# Design review: a nanobody against a Trichocoleus phosphodiesterase domain protein

The target was a tRNA ligase phosphodiesterase domain-containing protein from an unclassified Trichocoleus, possibly a single domain of it. The site combined a helical patch rich in aromatic side chains with a neighbouring strand.

Target sequence: MKGILWARLQSNLLLNPLYPNGQPHHITLRYGADRRWWFWLEGVHFVAVAQELAHNRRVQAIAVQLPWWVKILCTNPHPHITLSWIDGAKAKESNEMLSQPHTSFPIRLAVECRIEFKLFHD

The binder was a 125-residue nanobody (VHH), which began as: QVQLVESGGGSVQAGGSLRLSCAASGQTLSNYNVGWFRQAPGKEREGVAALNQSGGGTYYADSVKGRFTVSLDNAKNTVYLQMNSLKPEDTALYYCAAVNIRAGSAPGPGGGIYWGQGTQVTVSA

Predicted structure:
Amino acid sequence: MKGILWARLQSNLLLNPLYPNGQPHHITLRYGADRRWWFWLEGVHFVAVAQELAHNRRVQAIAVQLPWWVKILCTNPHPHITLSWIDGAKAKESNEMLSQPHTSFPIRLAVECRIEFKLFHD
Amino acid sequence: QVQLVESGGGSVQAGGSLRLSCAASGQTLSNYNVGWFRQAPGKEREGVAALNQSGGGTYYADSVKGRFTVSLDNAKNTVYLQMNSLKPEDTALYYCAAVNIRAGSAPGPGGGIYWGQGTQVTVSA
Repeated sequence: MKGILWARLQSNLLLNPLYPNGQPHHITLRYGADRRWWFWLEGVHFVAVAQELAHNRRVQAIAVQLPWWVKILCTNPHPHITLSWIDGAKAKESNEMLSQPHTSFPIRLAVECRIEFKLFHD
Repeated sequence: QVQLVESGGGSVQAGGSLRLSCAASGQTLSNYNVGWFRQAPGKEREGVAALNQSGGGTYYADSVKGRFTVSLDNAKNTVYLQMNSLKPEDTALYYCAAVNIRAGSAPGPGGGIYWGQGTQVTVSA
């Protein structure tokens, strides 16, 4: 069964969104994952460190530092939480934004996370 | 840190039974999710069964469902895989793996996931 391995945020981040759409929800660890390999990680808690509040003219995201053992699970070169975006943009644009020049503010915030598996089409 | 040692593998005729053990030392498994994996020669490692203690219950691959049962003995700090109605296709090296459900941000060596060395299961036609 295919889906998304992600880390669900367990607390509200008190950061002001720049754009009208979105809310902080999760950190994607593996897109298109097979639940057979990852089922045993469901419900595991960890703490990430939010280290950068980043944006361009379309999307705003929080770059995070993952614990070493979580980082080896993550296929995304820029682990992040999408915070907000303009009309017509999509949350997935955060990946490209973080790989390109962007506006950046250093932050340091503990982020409590719980690993979940989101099935495609369920 | 957790050290995992599998045992209970061996040779058996098709239709037979074996019970694999995954004994843990260093930490109690009551706060861990434990997975059983297997790898046949020339194939990729696959998930077989899991005990999810973070609210998920048990998981079984379709190929073993109804034949295999995973269980935990807290007093012995050991997870078992009971394998019944064994088939030649079940021949593989079987591994257990564990992850603490409350690992936090400071896991030990190996990134917070701990693996055993494996135990061989061979099922003759």

All structures and binding effects described here were computed, not measured. Numbering runs sequentially along each chain and follows no antibody scheme.

In the starting model, target W40 was surrounded by binder framework residue F37 and by A97, V99 and I113 of the CDR3 loop. Target F39 lay against A50 and Y59 of CDR2. Binder N33, N52 and S54 hydrogen-bonded to the target backbone between F39 and E42, while binder I101 paired its backbone with that of target H45. Each step mutated the best design so far, called the parent sequence.

## 1. G57→P and S105→T

The variant carrying G57→P and S105→T was predicted to grip the target more tightly than the starting design. In CDR2, G57 had made no lasting contact, whereas proline rested against target E42. Proline also restricts the backbone and may have steadied the loop. Position 105, in CDR3, had no steady partner as either residue. Both mutations were carried forward, though this step alone could not separate their effects.

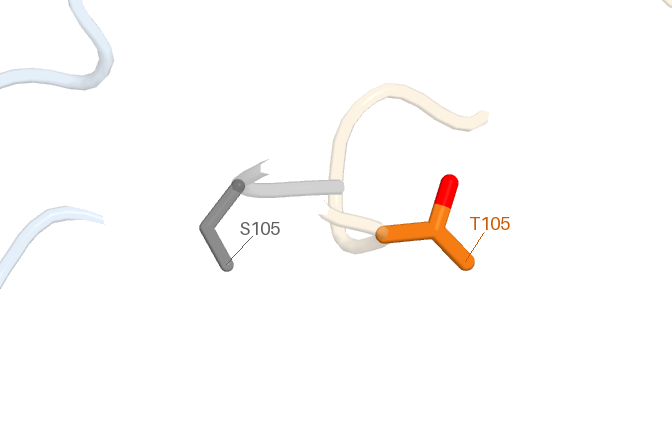
S105→T, with the old binder laid onto the new pose, the old side chain gray and the new one orange; target residues, blue in close-ups, were too distant to draw here. The close-ups each come from a single predicted structure, whose polar contacts are dashed; some don't hold up in repeat predictions, and the text doesn't count them.

## 2. N52→S

The N52→S variant was predicted to associate far less readily than the parent sequence and was dropped. N52, in CDR2, had hydrogen-bonded to the backbone of target E42, and with serine the binder could not be placed reliably. Serine is also polar, but it may have been too short to reach the same partner.

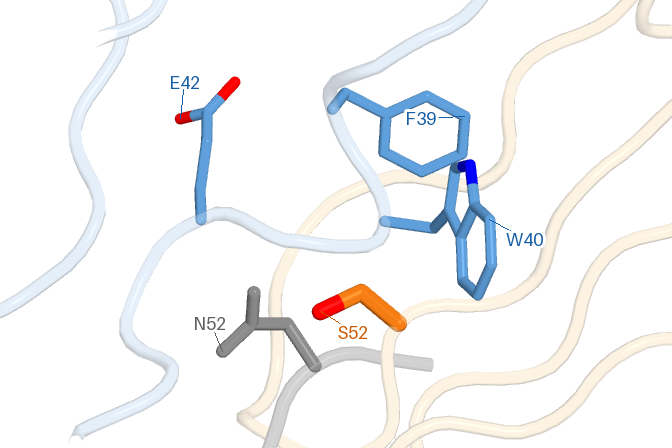
N52→S, shown with target F39, W40 and E42.

## 3. T105→S

Compared with the parent sequence, T105→S produced about equivalent predicted binding, and the parent kept T105. Neither residue held a steady contact with the target. Because this variant was simply the starting design plus G57→P, it pointed to the proline as the source of the gain in step 1.

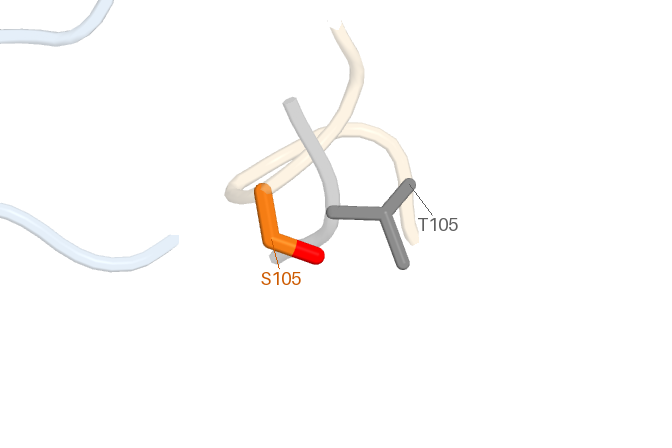
T105→S, with no target residue near enough to draw.

## 4. S54→Y and Y59→F

Together, S54→Y and Y59→F in CDR2 were predicted to make a far poorer binder than the parent sequence, and neither was kept. S54 had hydrogen-bonded to the backbone of target E42, lain against target G43 and bonded through its own backbone to target R114. Y59 had leaned on target F39. The variant had no dependable bound structure. A bulky tyrosine may not have fitted the close quarters at 54, but loss of the Y59 hydroxyl could also have contributed.

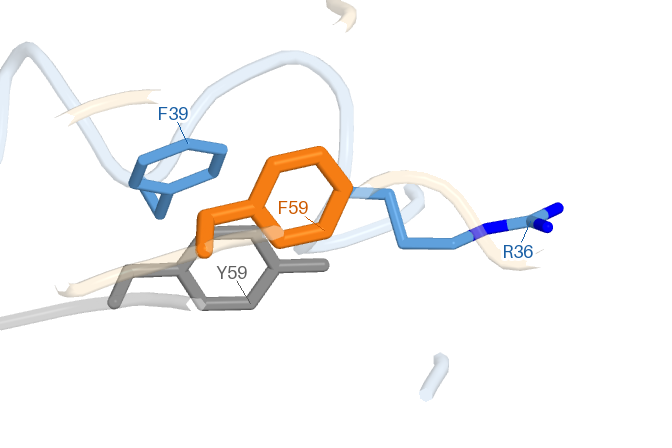
Y59→F, shown with target R36 and F39.

## 5. I101→L

Introducing I101→L into the parent sequence greatly loosened its modelled grip, so isoleucine stayed. This CDR3 residue had made a backbone hydrogen bond with target H45, and the variant's placement was uncertain. Leucine offers the same backbone groups, so that contact did not explain the loss.

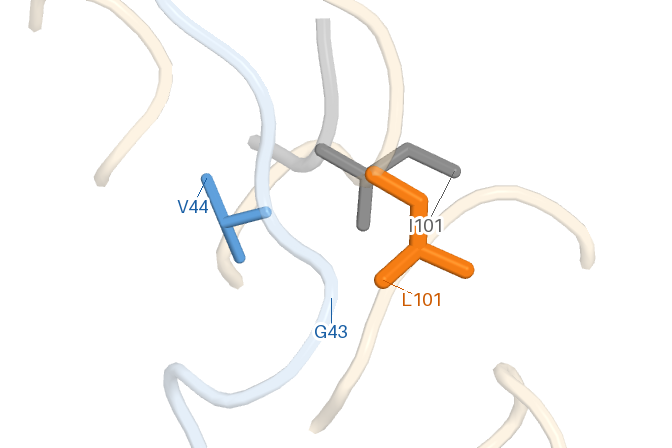
I101→L, shown with target G43 and V44.

## 6. I101→K, T105→S and I113→L

The computed outcome of I101→K, T105→S and I113→L was a loss of binding, and the parent sequence stood. K101 preserved the backbone bond with target H45, and position 105 still had no partner. Binder I113 had contacted target W40 and W69, whereas leucine reached only W40. Since T105→S had been neutral alone, suspicion fell on the other mutations, which this step could not tell apart.

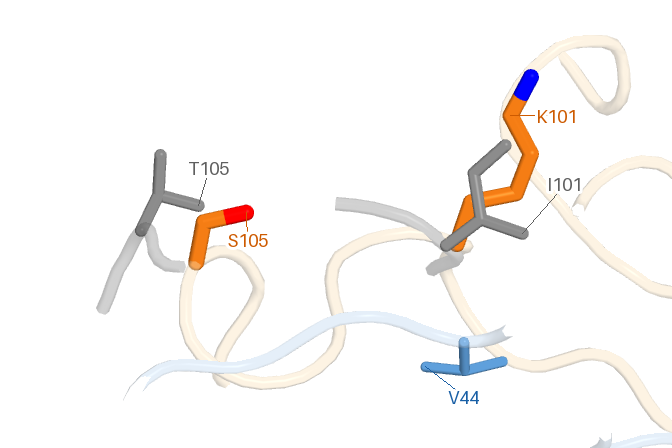
I101→K and T105→S, shown with target V44.

## 7. R102→Q

The R102→Q variant's predicted grip was looser than that of the parent sequence, and it was set aside. In CDR3, R102 had lain against target H45, but the glutamine variant could not be positioned with confidence. Arginine's long chain and flat guanidinium group can cover a histidine ring, which the shorter, neutral glutamine may have done less well.

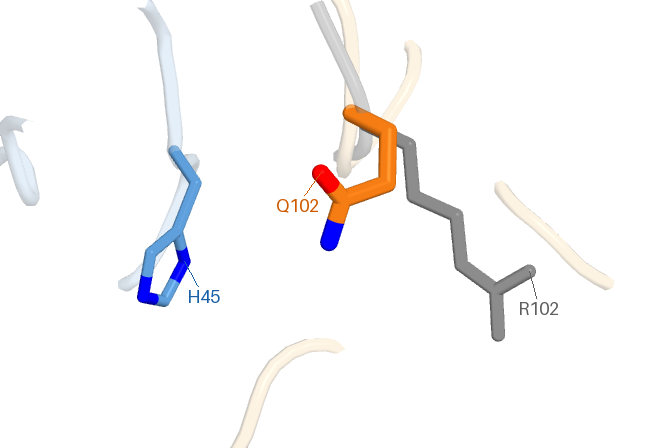
R102→Q, shown with target H45.

## 8. Y59→M and I101→L

With Y59→M and I101→L, the binder was expected to associate far less readily than the parent sequence, and both were discarded. No trustworthy complex emerged to show what became of binder Y59's contact with target F39 or binder I101's bond with target H45. I101→L had caused a large loss alone, so the result said little about methionine at 59.

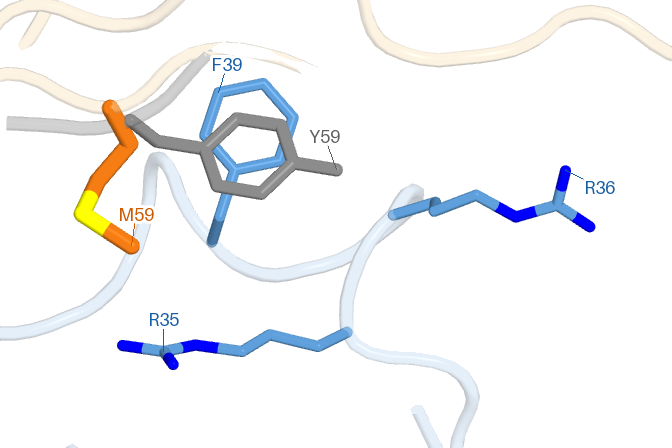
Y59→M, with the variant laid onto the earlier design's pose beside target R35, R36 and F39.

## 9. I101→K, T105→S and P107→G

Combining I101→K, T105→S and P107→G produced tighter predicted binding, and this variant became the parent sequence. K101 kept the backbone bond with target H45, and S105 now met target V47. P107 had only grazed target W68, and glycine lightly brushed both P67 and W68. Elsewhere, binder V99 gained contact with target W69, and binder A106 with target Q65 and P67.

Removing the proline may have freed CDR3 to settle across more of the target. That reading fitted step 6, which shared the other mutations but retained P107. However, that variant also carried I113→L, and P107→G was never tested alone, so the gain belonged to the combination.

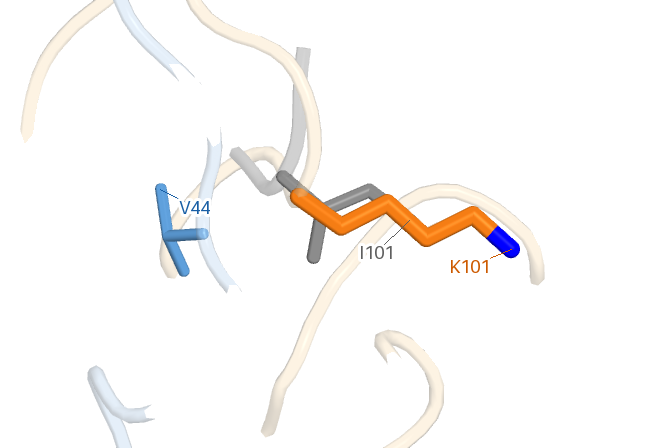
I101→K, shown with target V44.

## 10. V99→L and A106→L

Against the parent sequence, V99→L with A106→L was predicted to leave a far poorer binder, and the pair was rejected. Both CDR3 residues had been closely surrounded, V99 by target W40, L41, V44 and W69, and A106 by target Q65, L66 and P67. The variant found no convincing fit. Leucine probably overfilled one or both spaces, even though it preserved their hydrophobic character.

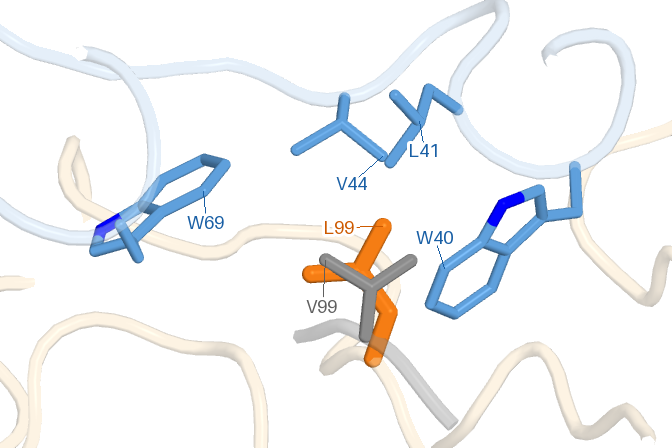
V99→L, shown with target W40, L41, V44 and W69.

## 11. P57→G and K101→R

Grafting P57→G and K101→R onto the parent sequence loosened its computed grip, and neither was retained. Position 57 lost its contact with target E42 and only skimmed F39, while R101 maintained the backbone bond with target H45. Binder F37 also parted from target F39. New contacts, from binder E46 to target W37 and from binder N52 to target F39, evidently did not compensate. The loss agreed with the earlier evidence for proline at 57, although arginine could have shared the blame.

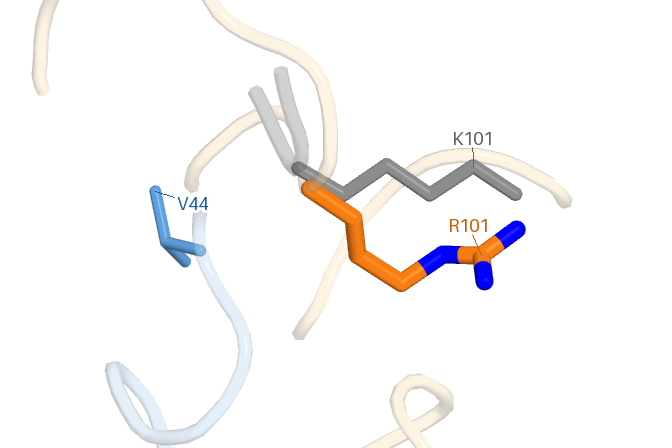
K101→R, shown with target V44.

## 12. I113→L

The predicted outcome of I113→L alone was a loss of binding, so the parent sequence kept isoleucine. I113 had contacted target W40, and leucine touched W69 as well. Elsewhere, however, binder F37 lost target F39 and binder A106 lost target Q65.

Leucine had given up W69 in step 6 and gained it here, yet both variants fared worse, so that contact was unlikely to be decisive. Its different branching may instead have shifted how the binder sat on the aromatic patch.

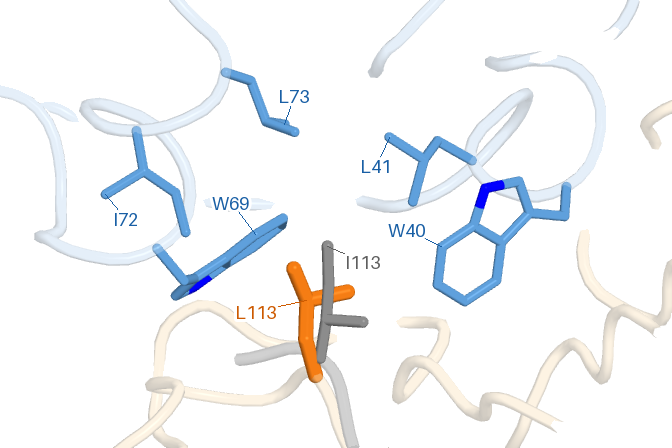
I113→L, shown with target W40, L41, W69, I72 and L73.

## 13. A103→R and S105→Y

The variant with A103→R and S105→Y had a far looser predicted grip than the parent sequence and was abandoned. Binder A103 had paired its backbone with target H45 and nestled against W69, while binder S105 had touched target V47. The variant's binding geometry was unresolved. One or both large side chains may have kept CDR3 from lying close to the target strand.

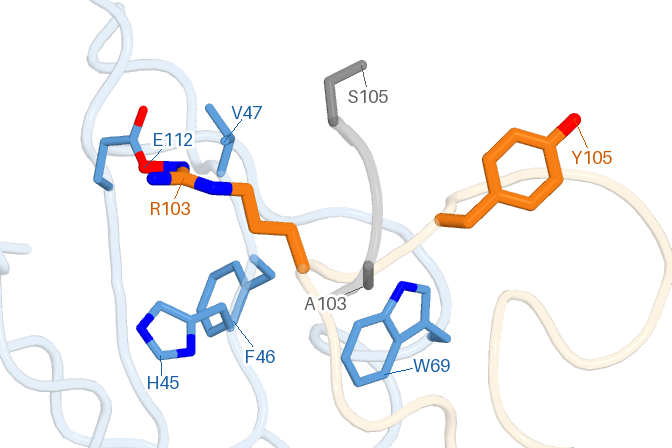
A103→R and S105→Y, shown with target H45, F46, V47, W69 and E112.

## 14. G108→R

The G108→R variant was predicted to associate more readily than the parent sequence and replaced it. G108 had lacked any steady contact, and arginine itself only brushed target W68. The new hydrogen bonds came from the CDR3 backbone around it: A103 to target W69, G104 to the backbone of target V47, and G110 to target W68. The benefit therefore looked indirect, perhaps because replacing a flexible glycine favoured a loop shape suited to these bonds.

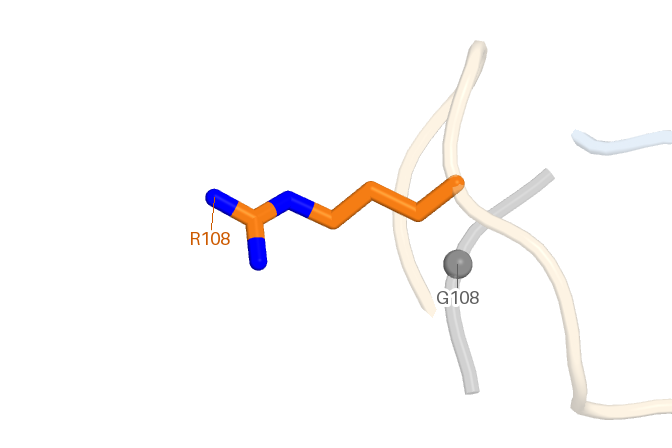
G108→R, with no target residue near enough to draw.

## 15. G104→L

Compared with the parent sequence, G104→L produced looser modelled binding and was not adopted. Glycine's backbone bond with target V47 gave way to a faint contact. Binder A103 also lost its hydrogen bond to target W69, and binder A106 lost both its backbone bond with target V47 and its contact with A48, although binder V99 gained target V44. Glycine's small size or backbone freedom probably let the loop follow the strand closely.

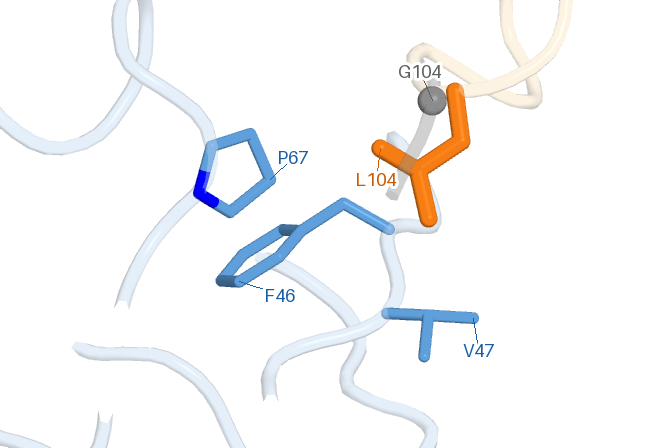
G104→L, shown with target F46, V47 and P67.

## 16. G107→S

G107→S was predicted to make a poorer binder, leaving the parent sequence in place. G107 had made only glancing contact with target Q65, and serine had no steady partner. The backbone bonds from binder A103 to target W69 and from binder G110 to target W68 disappeared, while binder N33 gained a bond to the backbone of target E42. Glycine may have allowed a turn that was harder for serine, or the original proline, to adopt.

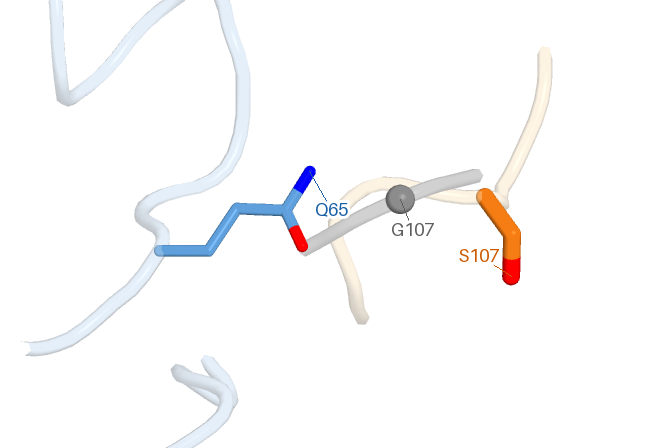
G107→S, shown with target Q65.

## The resulting design

The best design came from step 14 and carried G57→P, I101→K, P107→G and G108→R, with position 105 back at its original serine. It was predicted to bind far better than the starting design, though confidence in its modelled interface was moderate.

Final sequence: QVQLVESGGGSVQAGGSLRLSCAASGQTLSNYNVGWFRQAPGKEREGVAALNQSGGPTYYADSVKGRFTVSLDNAKNTVYLQMNSLKPEDTALYYCAAVNKRAGSAGRPGGGIYWGQGTQVTVSA

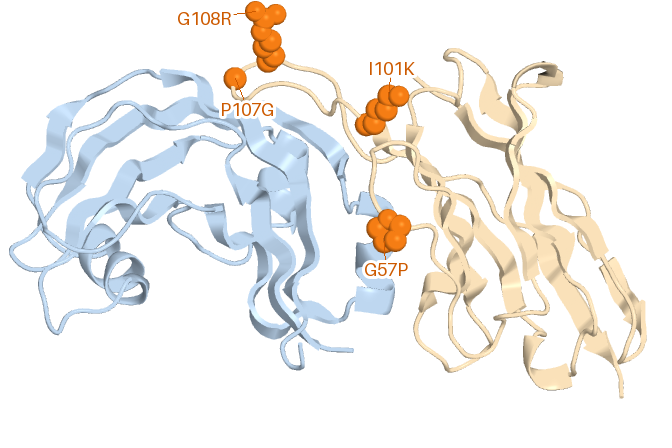
The whole final complex, with the target pale blue, the binder pale orange and the side chains that differ from the start as orange spheres.

## What this target wants from a binder

The predictions favoured a closely fitted hydrophobic surface over target F39, W40 and W69, supplied by binder F37, A50, Y59, A97, V99 and I113. Isoleucine was preferred to leucine at 113, while the evidence for valine at 99 and tyrosine at 59 came only from paired mutations. Around target E42, the favoured design had asparagine at 52 and a small serine at 54 for hydrogen bonding, with proline at 57 for packing.

They also favoured a CDR3 that paired its backbone with target H45 and V47 through positions 101, 103, 104 and 106, and reached target W68 through G110. That arrangement went with small residues from 103 to 106, glycine at 104 and 107, lysine at 101, and arginine at 102 and 108.

The changes to avoid, by these predictions, were shortening N52 or R102, placing leucine at 101 or 113, and replacing the glycines at 104 and 107. Added bulk at 54, 99, 103, 105 or 106 was also suspect, though never tested singly.